Scientist: The target is chloramphenicol acetyltransferase from Notoacmeibacter sp.

Target sequence: MTDNPVTLIDPANWERAGQYRLFSTYAHPQYAITARIDVTRLLTVLKPAGIQPATACMYALGTAANVIPAFRHRLRADGMVAEFARADISSTVALPGGGFAFSEITYDPDFPRFAANCRKATQEAQAHAELKPNSGDLNRFIFLTCTPWTDFTALNNAWRGPDDCIPRIAWGRFTEDGNGRHSMAVSVEVHHALVDGEHVGRYFQEAQTALDAIKAPQAG

Starting minibinder: PKFDSNTKLTPEEKARMMAMLKQYKMQNYGTSDGMTKDDLIEALKYYYGDDAEISDEFLDMLLS

In silico complex, binder last:
């Protein structure tokens, strides 16, 4: 049962009506904010306890999008705004023959179930061994990827056009400051008709909280 | 899936598989330096499942 109902918002009766109208006139309404997430506990506690860091990052970044309604808002062709009950994750998985495939992960707030969904999605993507389009309604997703080779200070995604509104989130290389603290860059790129800077600010706080809330497995 | 001495890879296929396995290590460890057999096993199971059977001969081939 992966039911994902949609609630419609009429922009005319929306508290964000002004921002909606303004940014709907822009040729490029998307903007990105890059900030850092602390991964010290992830790498020094959770990873030694058997938690895969990439899975934990996807969980934290996915949880932040799921607890903030603005990240689940999408533009419709009829001028309404759709709010999905759940944002699932479309990510990329490298293929042994080169290139990548999409992995489609059902979000679950229970970390162990989310991790199982990640493993299933990765294995399914590998089994096809080729790039296929995402299935079903793309608007149910956030697009989430890792750029592990770069500790970036800025990142912008390719957008299909002004109506492309699916949030793009990326995390970068883990780095250490020499004092035992570890961090990563996170880029959040969103459609300004749907998402304001205050929502992005909250996103980083929620992502950090979700990452820190993952429980270390009990020994033995 | 089985990865044993019967699993033949061209030099190009080996290079691409190693790139994929190194990407896994970068994503989870922040570096791909010093790839060990344990690193390769962990990465292969990530991509192909915990039931993947991986021989020492195949690992030797990847590291050669």

All the structures and binding outcomes here are computed predictions, not measurements.

What does M17L do in the binder's first helix?

Colleague: It is predicted to be very damaging. M17 only grazes target P96, yet with leucine the binder cannot be placed reliably. So light a contact doesn't explain the loss, and the start remains our reference.

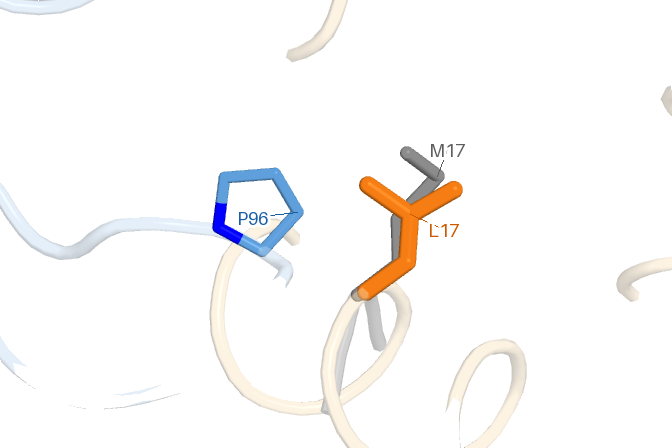
M17L near target P96, with the old side chain gray, the new one orange and the target's residues blue. Dashes in these pictures mark polar contacts in a single prediction; only those that persist from model to model count as bonds in the text.

Scientist: And G49Q, in the loop after the second helix?

Colleague: That candidate ranks far worse. G49 just brushes target Q123, and glutamine leaves the binding arrangement uncertain. The loop may need a backbone shape that glycine adopts more easily.

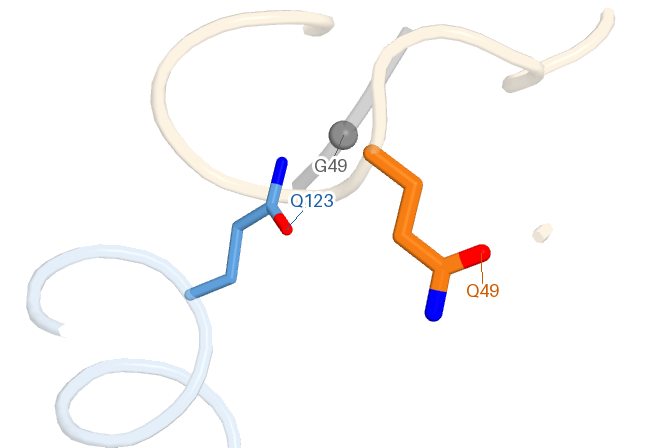
G49Q beside target Q123.

Scientist: What about Y48K, at the end of the second helix?

Colleague: Predicted binding is stronger, so this becomes the reference. Tyrosine only skims target P96, Q123 and Q126, whereas lysine hydrogen-bonds to Q126. A flexible donor probably suits that amide better than a loosely seated ring. The gain comes despite binder R16 losing its hydrogen bond to the target's G97 backbone.

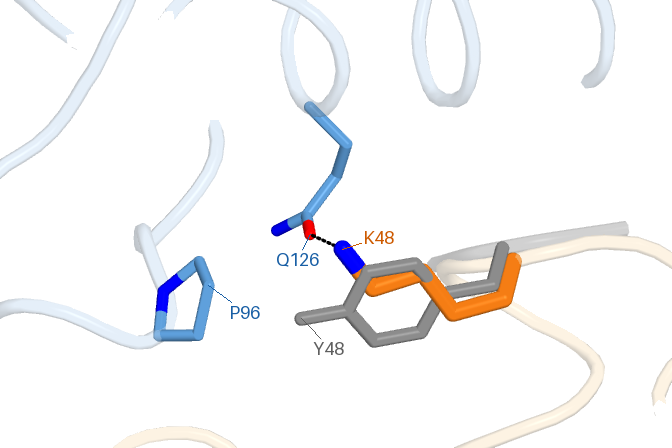
Y48K with target P96 and Q126.

Scientist: With K48 in place, how does G49Y fare?

Colleague: It is a much poorer predicted binder. Glycine's light touch on target Q123 gives way to a complex with no dependable placement. As with glutamine, the loop may have trouble accommodating a side chain here.

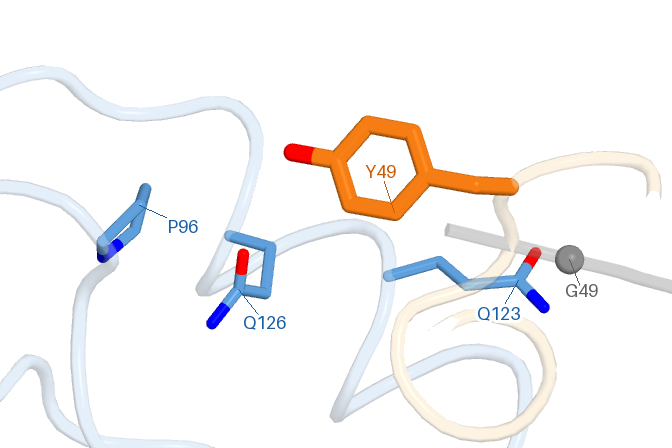
G49Y laid onto the earlier pose, with target P96, Q123 and Q126.

Scientist: And Y47F, in the second helix?

Colleague: It is computed to be unfavorable, so Y47 stays. Phenylalanine keeps the packing against target V93 and Q126 and adds T122, while binder R16 regains its bond to target G97. The hydroxyl seems to matter, though these contacts don't show why.

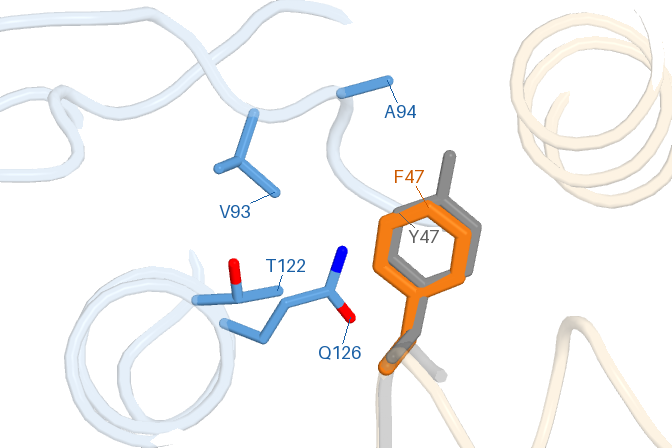
Y47F among target V93, A94, T122 and Q126.

Scientist: What does E13Y do, early in the first helix?

Colleague: It is predicted to be tolerated, ranking about level, and isn't kept. Glutamate hardly reaches target P96, while tyrosine rests against P96 and G97. Covering more of this loop apparently adds little.

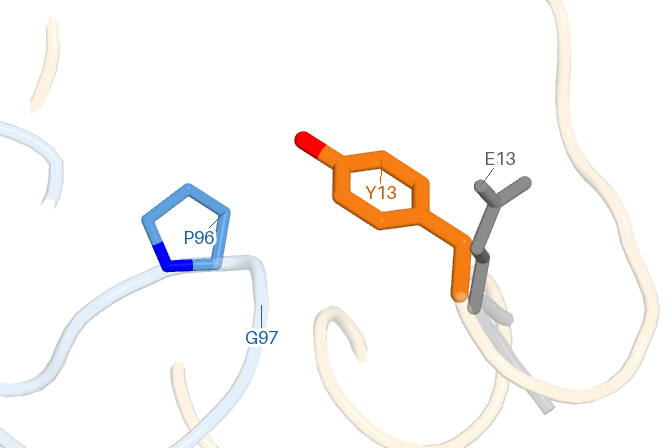
E13Y beside target P96 and G97.

Scientist: And Y24A, farther along that helix?

Colleague: Predicted binding is much weaker. Y24 hydrogen-bonds to target Q52, and alanine makes no lasting contact with the target. A methyl group presumably cannot replace tyrosine's reach or its polar tip.

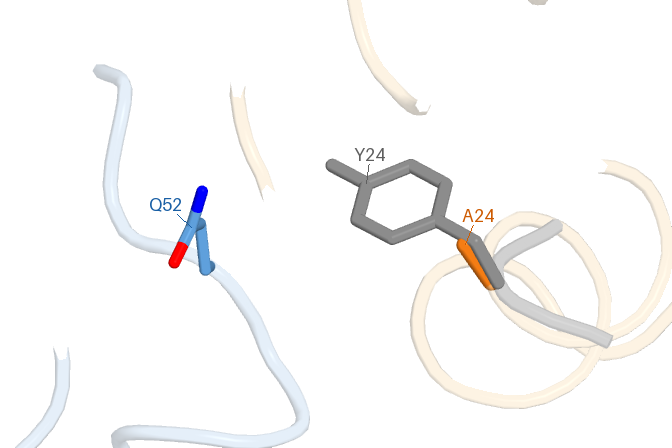
Y24A with target Q52.

Scientist: What about N28W/Y29W, at that helix's end?

Colleague: The pair ranks worse. Binder N28 sits against target Q52 and P53 and hydrogen-bonds to the A54 backbone. W28 meets Q52, A54 and M58, bonding to A54 through its own backbone. Binder W29 keeps tyrosine's contact with target K47, adds a backbone hydrogen bond to it, and spreads over G50 through P53.

However, the binder shifts. It gains hydrogen bonds to target T92 and Q126 but loses packing on A94, L95 and G97. The bulky rings may displace the helix, though neither can be blamed alone.

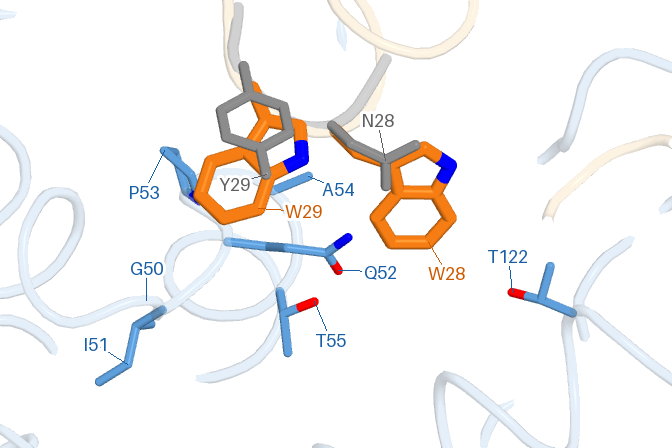
N28W/Y29W, with the old binder laid onto the new pose, near target G50 through T55 and T122.

Scientist: And M26F/N28D, in the same stretch?

Colleague: That is computed to be strongly unfavorable. In the reference, M26 lies against target P148 and R173 and N28 bonds to the target's A54 backbone, but this candidate has no reliable placement. Aspartate lacks asparagine's side-chain donor, which might matter, but the two effects can't be separated.

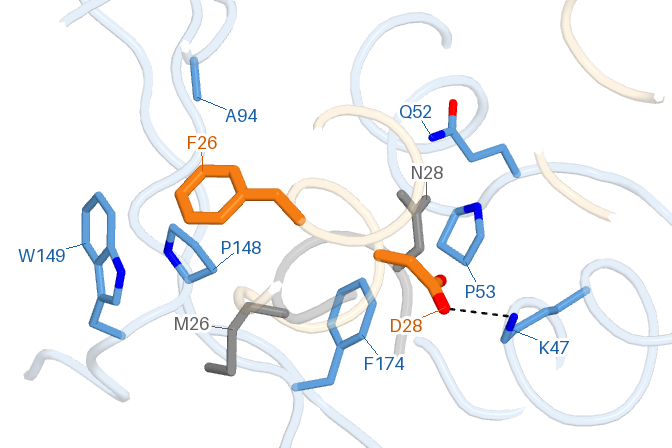
M26F/N28D with target K47, Q52, P53, A94, P148, W149 and F174.

Scientist: How about R16K/Y46W, one in each helix?

Colleague: It is a better predicted binder, and both substitutions join the reference. K16 lies against target G97 as arginine does. W46 keeps tyrosine's contacts with target Q52 and T122 and adds R119, while binder Y47 also reaches T122. The broader ring may cover that target helix better, but no candidate isolates it.

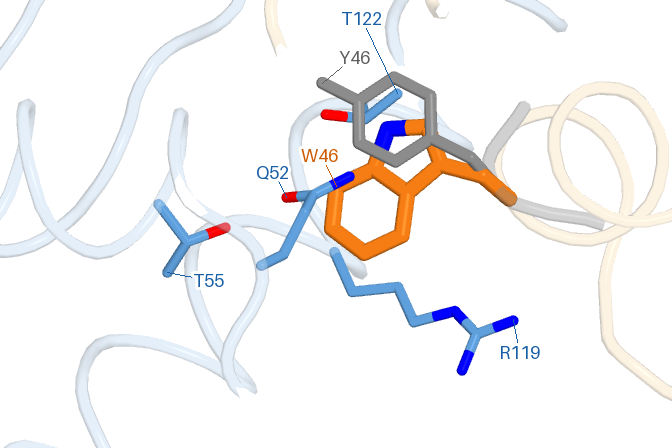
Y46W with target Q52, T55, R119 and T122.

Scientist: What does M26Y do alone?

Colleague: It ranks far worse. Tyrosine retains methionine's contacts with target P148 and R173 and adds W149, so lost contacts aren't the explanation. Perhaps a flexible chain fits this surface better than a rigid ring.

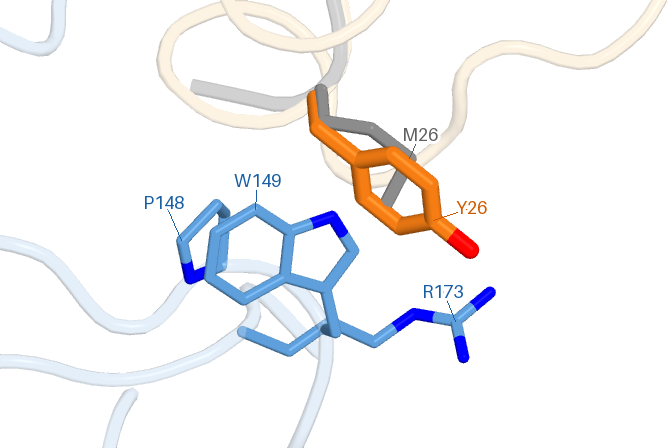
M26Y against target P148, W149 and R173.

Scientist: And N28T?

Colleague: It is predicted to be highly damaging. Threonine loses the packing on target Q52 and P53 and the bond to A54, and only brushes C146 and P148. The binder moves, gaining contacts through its Y29 and E42 but losing others with target A94, P96 and G97. Asparagine may help set the helix's position.

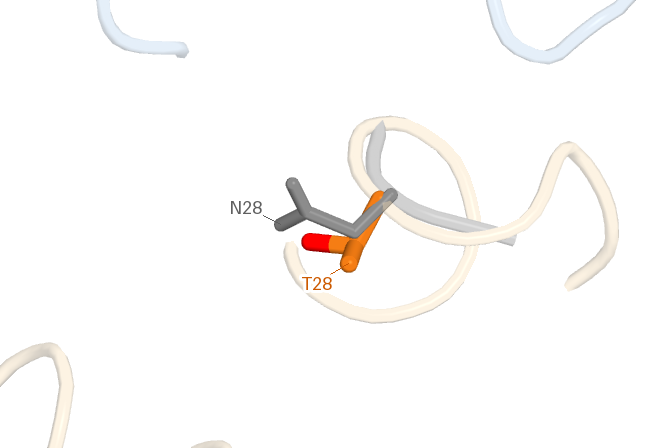
N28T, with the old binder laid onto the new pose.

Scientist: What about K16H/M26F, both in the first helix?

Colleague: Predicted binding is far weaker. K16 meets target G97 and M26 meets P148 and R173 in the reference, but the new complex is too uncertain to assign contacts. That fits a ring being unwelcome at binder position 26, although histidine could contribute.

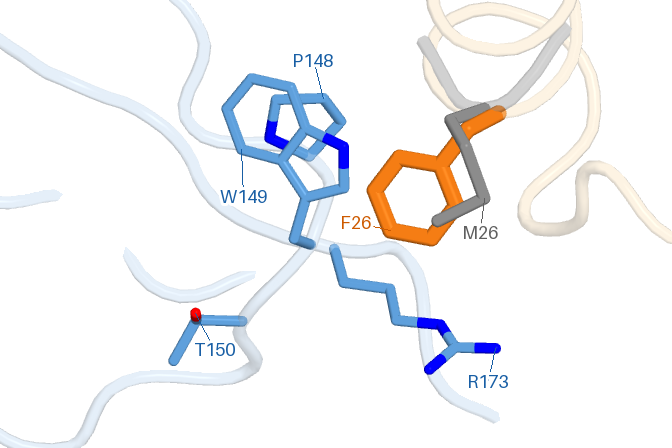
M26F laid onto the earlier pose, with target P148, W149, T150 and R173.

Scientist: And Q27M, next along the helix?

Colleague: It is predicted to be advantageous and is carried forward. Both side chains lie against target C146 and P148. Those are largely nonpolar, so methionine likely suits them better than an amide that must give up water.

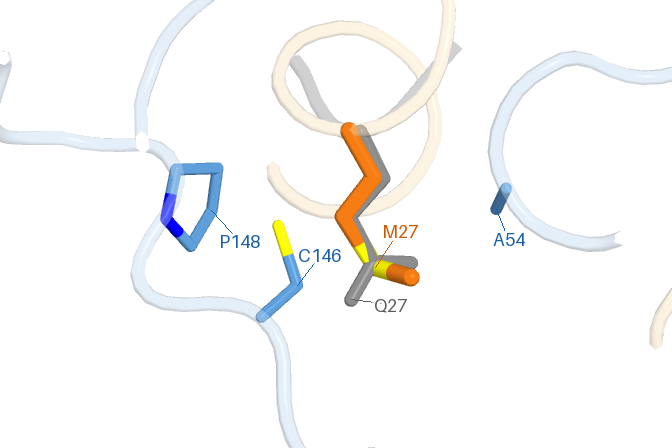
Q27M with target A54, C146 and P148.

Scientist: How does N28Y compare with that reference?

Colleague: It is a far poorer predicted binder. Tyrosine trades asparagine's interactions for packing on target A54 and C146 and a hydrogen bond to the T92 backbone. The binder shifts, picking up target V93, A94 and F174 but losing its bonds to P96 and G97. Again, replacing asparagine seems to unseat the helix.

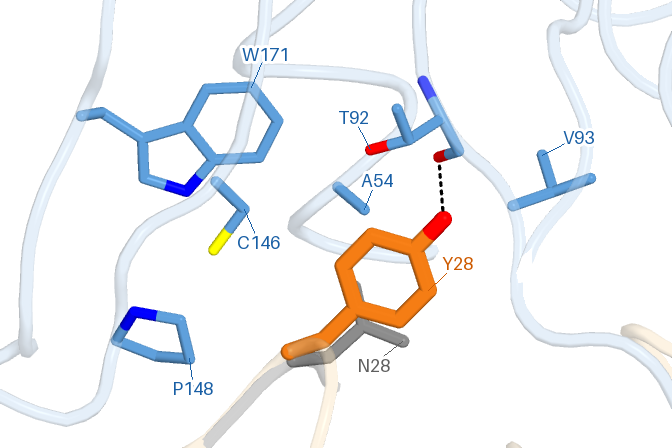
N28Y, with the old binder laid onto the new pose, near target A54, T92, V93, C146, P148 and W171.

Scientist: What about E13A?

Colleague: The ranking is essentially unchanged, and E13 stays. Both residues merely graze target P96, so, as with tyrosine, this position appears to matter little.

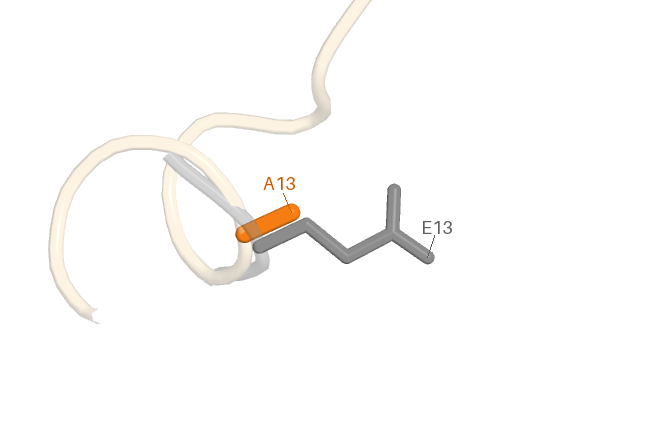
E13A in close-up.

Scientist: And N28P?

Colleague: It is computed to be very unfavorable. Asparagine's hold on target Q52, P53 and A54 gives way to an uncertain arrangement. Proline cannot donate a hydrogen bond and may also distort the helix.

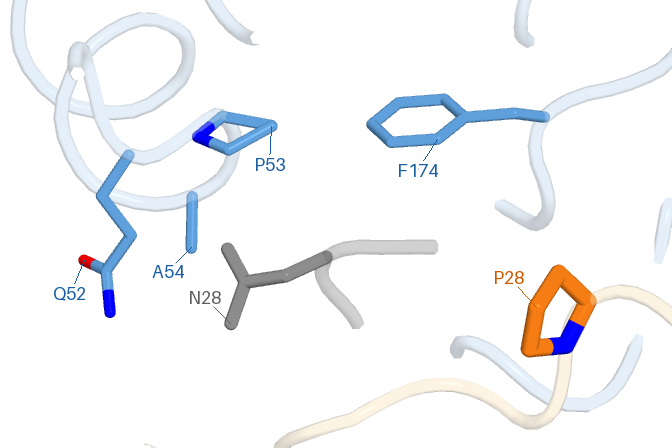
N28P laid onto the earlier pose, with target Q52, P53, A54 and F174.

Scientist: Which design is best overall?

Colleague: The one carrying R16K/Q27M/Y46W/Y48K, which ranks far above the start and has a confidently predicted interface.

Its sequence is: PKFDSNTKLTPEEKAKMMAMLKQYKMMNYGTSDGMTKDDLIEALKWYKGDDAEISDEFLDMLLS

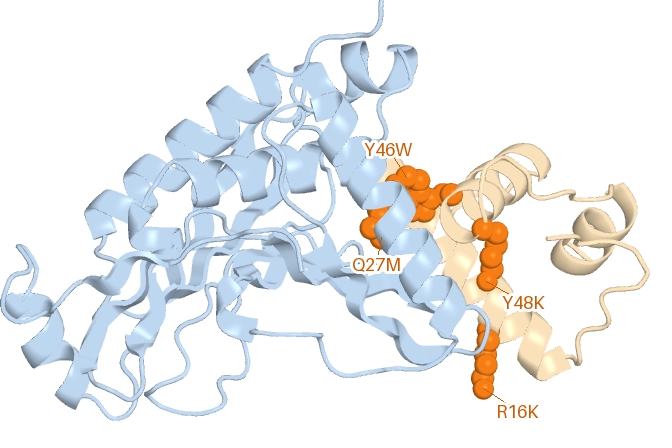
The whole final complex, with the target pale blue, the binder pale orange and the side chains that differ from the start as orange spheres.

Scientist: So what does this target want from a binder?

Colleague: On the first helix, the predictions favor flexible nonpolar side chains: M20 against target A94 through P96, M26 against P148, W149 and R173, and M27 against C146 and P148. They also favor well-placed polar groups, with Y24 bonding to target Q52 and N28 to the A54 backbone. Binder K16 and the M17 backbone hold the target loop at G97 and P96.

On the second helix, they favor aromatics, with W46 against target Q52, C118, R119 and T122, and Y47, hydroxyl included, against V93, T122 and Q126. Binder K48 donates a hydrogen bond to target Q126, and nearby D50 forms a salt bridge with target R119.

Binder position 13 looks permissive. The predictions argue against replacing N28 or G49, shrinking Y24, or putting leucine at 17 or a ring at 26. Extra contacts alone are a poor guide, especially when they come with the first helix losing its hold on the target's A94 to G97 stretch.